Interviewer: What is the target, and where does the binder sit?

Designer: It is an ANTAR domain-containing protein from an unclassified Bacteroidota, possibly just one domain. The site is mostly helical, mixing charged and hydrophobic side chains. All structures and outcomes here are computed predictions, unverified by measurement.

Interviewer: The target sequence is: METDEQIRQRIQQSQAVLEEGGTLEAVLRLLRQAGCSKTDSMRVVRSLKEVPLGEAKRIVHFSDAWQERRADDEHFHDELAQTFEGNAS

The starting 89-residue minibinder, our first parent sequence, is: KSEKERFREFLEDIKKGLSPDAIKKLDSFGSIIEKDPKFSFKNGLSLIYDFIVDKEENPGKLSPEKKSILEELKKALKEKYGIPFEESQ

Co-folded model of the target and the binder:
């Protein structure tokens, strides 16, 4: 997970992409190509779009940039939820 | 060190400050996440973070016991990684 300073640099770079007419989808692709995790990417989106973390999480999760992880991440999230709530008790 | 060994060491460090119930949940999380055939440290950490963010968005579904466990996990992640969570959403 990147530091707060690294995230600020990612935010500045992403803002420049948007100001040059790029899309949020292009920003997400660039962030992933740069080695940012989904979590790092949602921290950047939170600041770019000024939305709560839960909304930033959904934006990243359903993006084309992260499409290949979507089904697997939903599966693991459901398993974490089941074990956290004690559903197997 | 492999990605899985780094993740296990991270989880062991987090567990040092946790109650027995929180440790049990985190052990279960680690076991589930390491089954990912494309596992990486960043993906594993993102799955835990995303889960916490999702539960914080819907807190009315949590028992007091589970709310306490969630707060323990958040505090440990914040202390070890400096990760901010939203507190007034």
């Amino acid at each position: 997970m990147e530091t707060d300073e690294q995230i600020r640099q990612r935010i500045q770079q992403s803002q420049a992409v948007l100001e040059e007419g790029g899309t949020l989808e292009a920003v997400l692709r660039l962030l992933r190509q740069a080695g940012c995790s989904k979590t790092d990417s949602m921290r950047v989106v939170r600041s770019l779009k000024e939305v709560p973390l839960g909304e930033a999480k959904r934006i990243v999760h359903f993006s084309d940039a992260w499409q290949e992880r979507r089904a697997d991440d939903e599966h693991f999230h459901d398993e974490l939820a089941q074990t956290f709530e004690g559903n197997a008790s | 060190k492999s990605e899985k060994e780094r993740f296990r060491e991270f989880l062991e460090d987090i567990k040092k400050g946790l109650s027995p119930d929180a440790i049990k949940k985190l052990d279960s999380f680690g076991s589930i996440i390491e089954k990912d055939p494309k596992f990486s440290f960043k993906n594993g950490l993102s799955l835990i973070y995303d889960f916490i963010v999702d539960k914080e968005e819907n807190p009315g579904k949590l028992s007091p016991e589970k709310k306490s466990i969630l707060e323990e996990l958040k505090k440990a992640l914040k202390e070890k990684y400096g990760i901010p969570f939203e507190e007034s959403q």

Step one is I33V+D36A+Y81F. Binder I33 touches target L80, binder D36 meets target R69 and F76, and binder Y81 has no steady partner. Is binding lower or higher?

Designer: Much lower, the prediction says. The hydrophobic contacts survive, but alanine gives up the salt bridge to target R69, which may contribute.

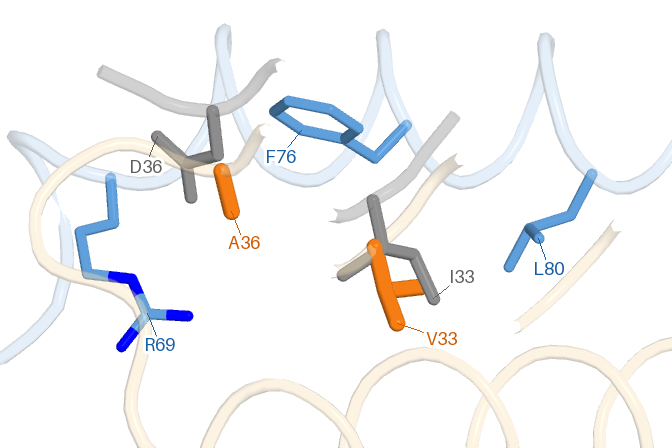
D36A and I33V by target R69, F76 and L80, with old side chains gray, new ones orange and target residues blue. The close-ups each come from a single predicted structure, whose polar contacts are dashed; only those that persist from model to model count as bonds in the text.

Interviewer: Is F29I+K66E+E86S worth pursuing? Binder F29 and K66 both touch target F84, and binder E86 pairs with target R46.

Designer: No, predicted binding is far worse, with no reliable placement. Losing an aromatic ring and a salt bridge while reversing a charge may be too disruptive.

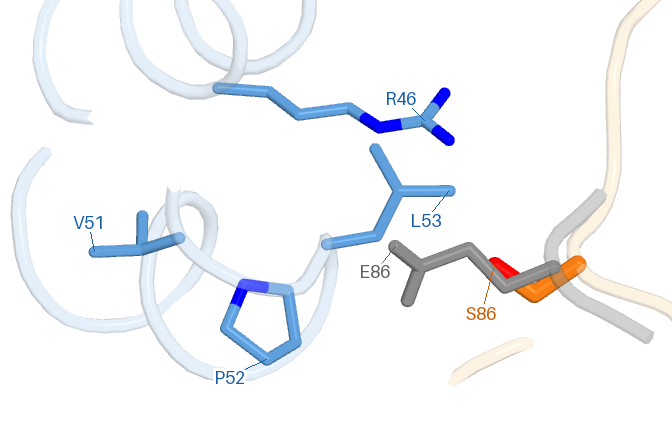
E86S near target R46 and L53, overlaid on the earlier pose.

Interviewer: Would S46D+F51L+E87D hold more firmly? Binder S46 hydrogen-bonds to target T39, F51 lies against the target's H77, L80, A81 and F84, and binder E87 has no regular contact.

Designer: Yes, more firmly in the prediction, so this becomes the parent sequence. D46 adds a hydrogen bond to the target's K38 backbone, and L51 keeps target L80 and A81. Binder D50 now bonds with target K57 and H77. The smaller leucine may let polar groups settle closer, though no change is isolated.

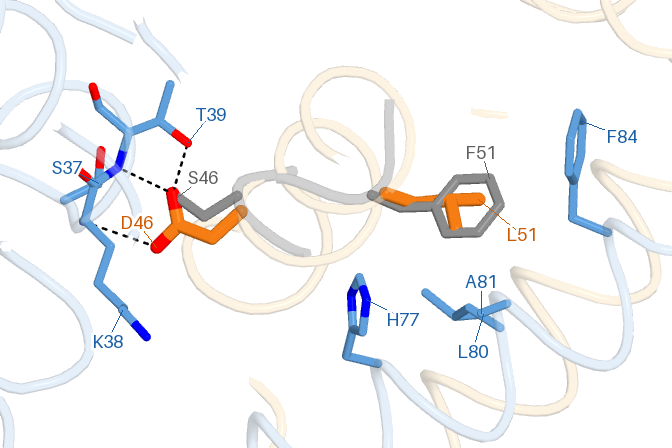
S46D and F51L by target K38, T39, L80 and A81.

Interviewer: Would K38E+K66P strengthen binding? Binder K38 grazes target R69 and D72, while K66 touches target F84 and bonds to the E85 backbone.

Designer: No, predicted binding stays about the same, and the parent sequence stands. Proline loses that bond but keeps target F84, suggesting the bond is dispensable.

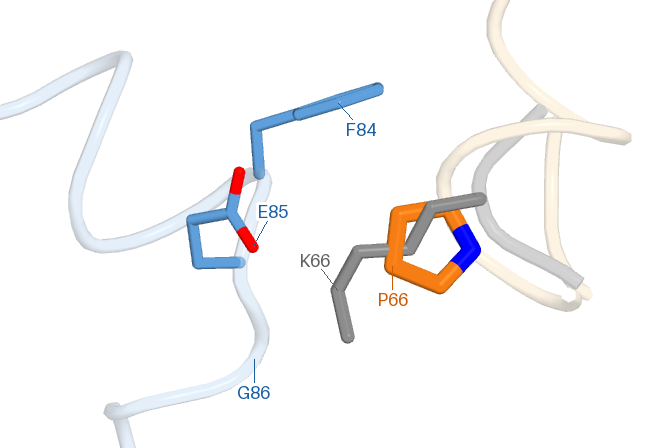
K66P beside target F84 and E85.

Interviewer: Is Y49T+K66R likely to be stickier? Binder Y49 rests on target T39 and M42, and K66 on target F84 and E85.

Designer: No, likely unchanged, so neither is kept. Threonine loses target M42, while arginine bonds to the target backbone at F84 and G86. These effects may cancel, or both be small.

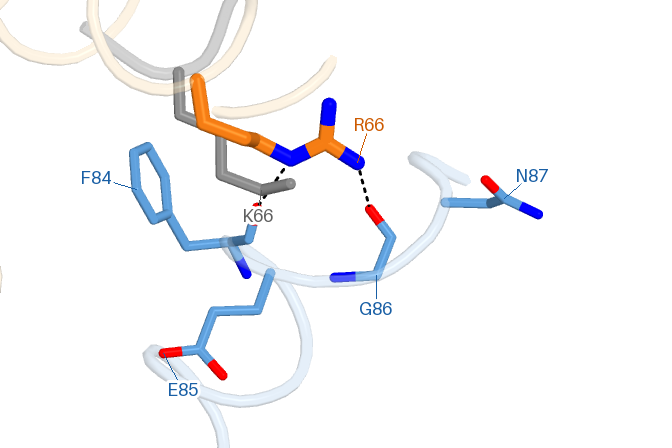
K66R near target F84 and G86.

Interviewer: What about I33L+L51F+K55M? Binder I33 and L51 touch target L80, and binder K55 forms a salt bridge with target E85.

Designer: Predicted binding is lower. Phenylalanine regains target F84, but uncharged methionine only brushes F84 and E85. The missing salt bridge is a plausible cost.

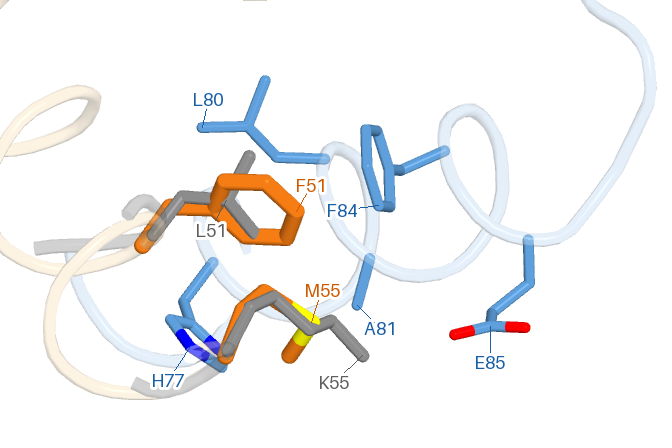
L51F and K55M by target L80, F84 and E85.

Interviewer: Is K38L+L70F worthwhile? Binder K38 is at the interface's fringe, and L70 leans on target F84.

Designer: No, it is predicted to bind far worse, in another pose. L38 lands on target P52 and G54, and F70 has no lasting contact. Perhaps the ring cannot fit where leucine does.

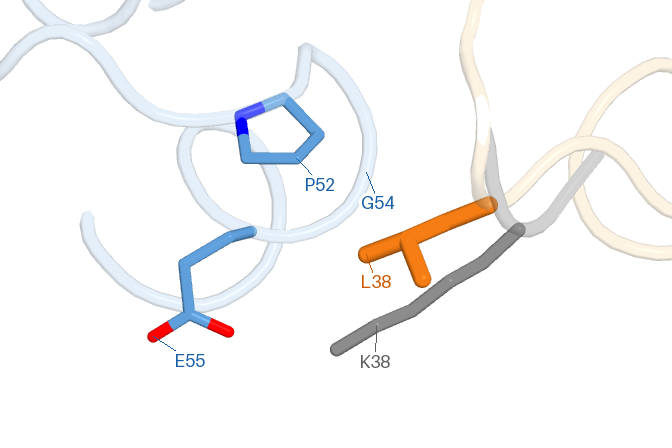
K38L by target P52 and G54, with the old binder overlaid on the new pose.

Interviewer: Would S28N+I33F+K66Q grip more firmly? Binder S28 skims target T83, I33 meets target L80, and K66 meets target F84 and E85.

Designer: No, less firmly, by prediction. N28 gains a hydrogen bond to target T83, F33 keeps L80, and Q66 loses E85. Since proline also loses E85 in a neutral step, the contacts don't readily explain this.

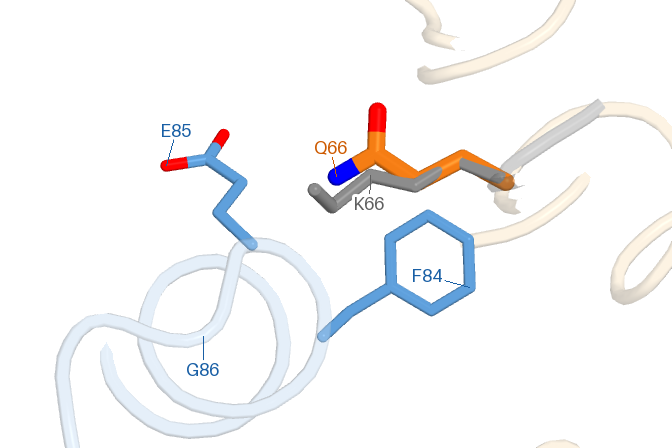
K66Q near target F84 and E85.

Interviewer: Would binding get stronger with Y49F+V53R? Both binder residues touch target M42, and V53 also touches target L53 and K57.

Designer: No, it is expected to weaken greatly. The pose shifts, taking F49 to target L80 and F84, and R53 to target D73 and F76. A long positive side chain probably suits valine's snug spot near target K57 poorly.

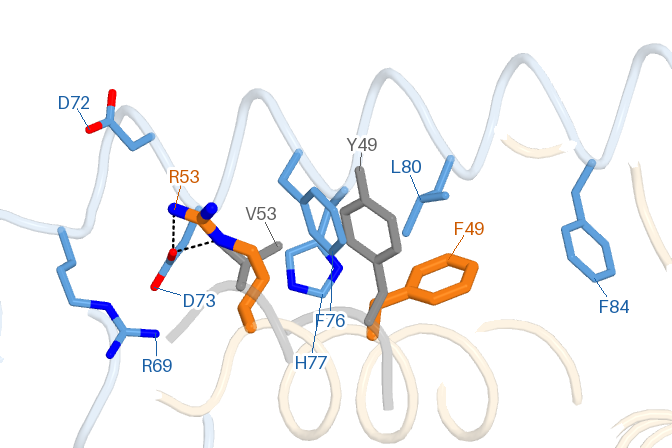
V53R and Y49F by target D73, F76, L80 and F84, with the old binder overlaid on the new pose.

Interviewer: Is D36Q+K38V+D54P stickier? Binder D36 pairs with target R69, K38 makes little contact, and binder D54 bonds with target K57 and H77.

Designer: Likely far less sticky, with no dependable pose. Two salt-bridging acids disappear, and proline may distort the binder's third helix.

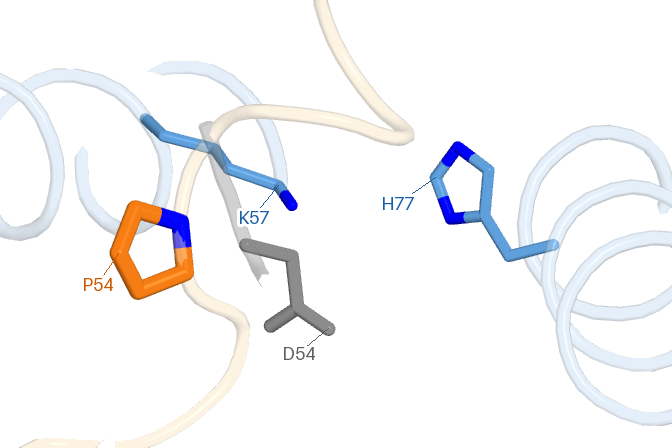
D54P with target K57 and H77.

Interviewer: Does I32F+K55Y lower or raise binding? Binder I32 sits against target E79, L80 and T83, and K55 pairs with target E85.

Designer: It lowers predicted binding sharply. F32 gains target F76 but loses T83, and Y55 offers target E85 a hydrogen bond without a charge. As with methionine, the lost salt bridge may matter.

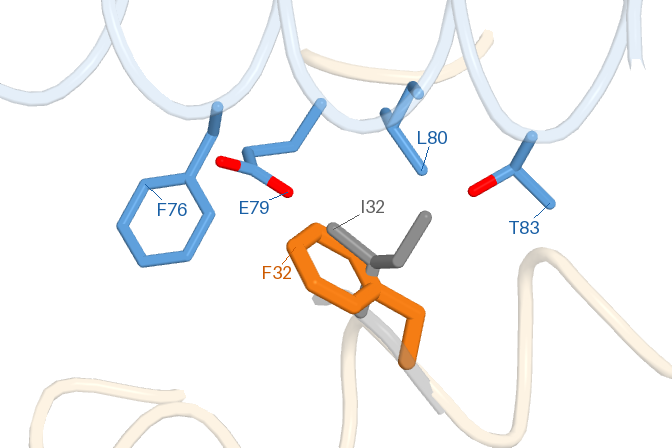
I32F among target F76, E79, L80 and T83.

Interviewer: Is L70M+I83Y worth following up? Binder L70 touches target F84, and binder I83 touches target M1.

Designer: No, the prediction is far worse. Both contacts persist and tyrosine adds target T39, but binder K25 loses its hold on target T83 and F84. The new shapes may unseat that end.

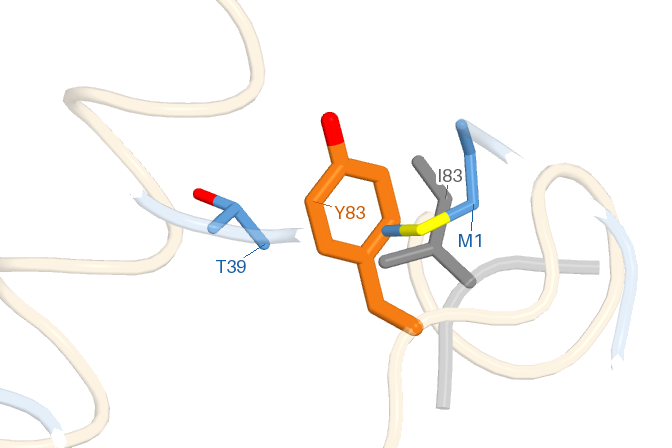
I83Y by target M1 and T39.

Interviewer: Would K25F+Y49W hold tighter? Binder K25 hydrogen-bonds to the target backbone at T83 and F84, and Y49 covers target T39 and M42.

Designer: No, the predicted hold is much looser. Tryptophan adds target L53 and phenylalanine still touches F84, but it cannot donate lysine's hydrogen bonds, which probably cap the target helix.

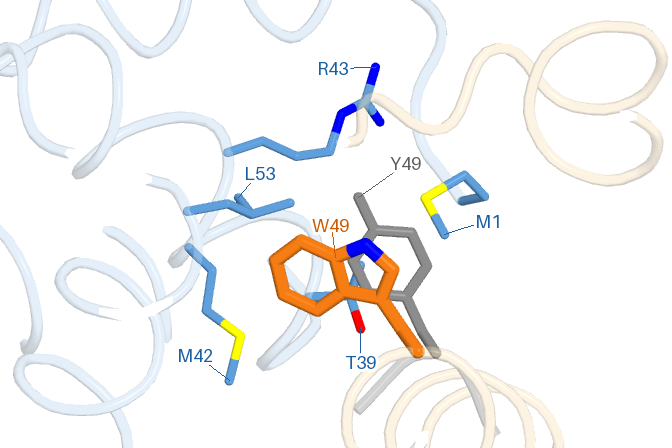
Y49W near target T39, M42 and L53.

Interviewer: Would F29L+N43D+D46S bind more strongly? Binder F29 spans target L80, T83 and F84, N43 bonds to target R69, and D46 to target K38 and T39.

Designer: No, predicted binding falls steeply, and no pose is trustworthy. The starting design docks with serine at 46, so suspicion falls more on the lost ring or the new acid.

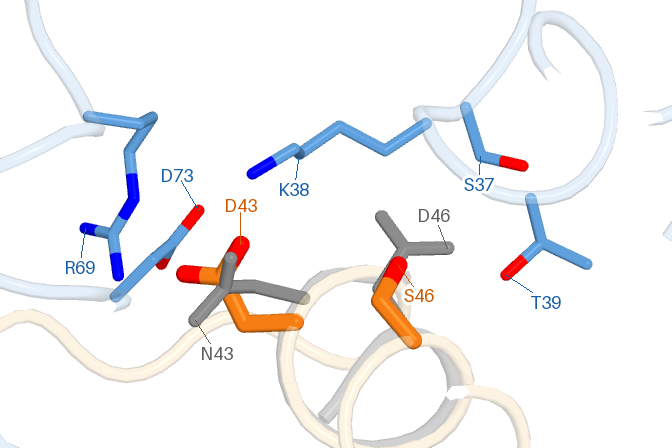
D46S and N43D near target K38, T39, R69 and D73, overlaid on the earlier pose.

Interviewer: Is N43K+I83L likely to be stickier? Binder N43 hydrogen-bonds to target R69, and I83 rests on target M1.

Designer: Yes, likely stickier, and it becomes the parent sequence. K43 lies along target R69 and forms a salt bridge with target D72, binder D46 pairs with R69, and L83 keeps M1. Better charge matching may be the reason, though leucine could contribute.

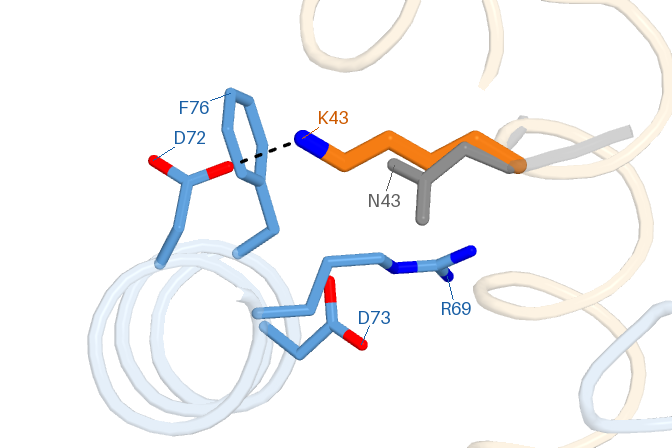
N43K among target R69, D72, D73 and F76.

Interviewer: Is binding lower or higher after F29L+D54G? Binder F29 covers target L80, T83 and F84, and D54 pairs with target K57.

Designer: Far lower in the prediction, without a credible pose. Leucine offers less surface, while glycine removes a salt bridge and may loosen the helix.

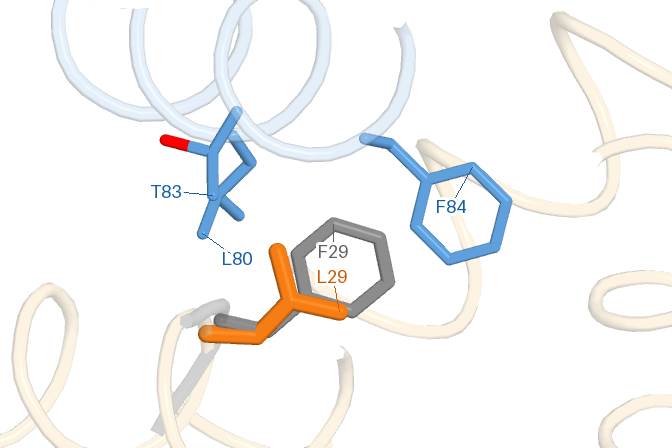
F29L by target L80, T83 and F84.

Interviewer: Which design comes out best?

Designer: The one carrying N43K+S46D+F51L+I83L+E87D. Its interface is confidently modelled, and its predicted binding far exceeds the starting design's: KSEKERFREFLEDIKKGLSPDAIKKLDSFGSIIEKDPKFSFKKGLDLIYDLIVDKEENPGKLSPEKKSILEELKKALKEKYGLPFEDSQ

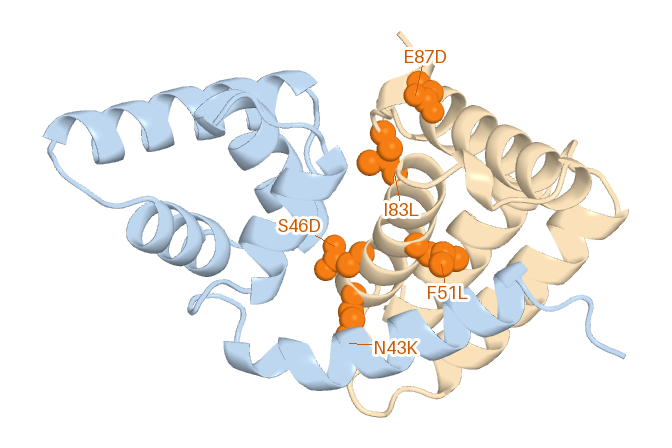
The final complex, target pale blue and binder pale orange, with side chains that differ from the start as orange spheres.

Interviewer: So what does this target want?

Designer: The predictions favor hydrophobic cover for target F76, L80 and F84, from binder F29, I32, I33, L47, L51 and L70, with binder V53 against target M42 and L83 against target M1.

Around that, they favor matched polar partners. Binder lysines at 25, 43 and 55 meet the target's F84 backbone, D72 and E85 respectively. Binder acids at 46, 50, 54 and 86 meet target R69, K57 and R46. Binder position 66 appears more forgiving, accepting proline or arginine.

They disfavor shrinking binder F29, removing the charge at 54 or 55, losing K25's backbone bonds, and putting bulkier residues at 32, 53 or 70. Because changes always come in groups, each preference remains an inference.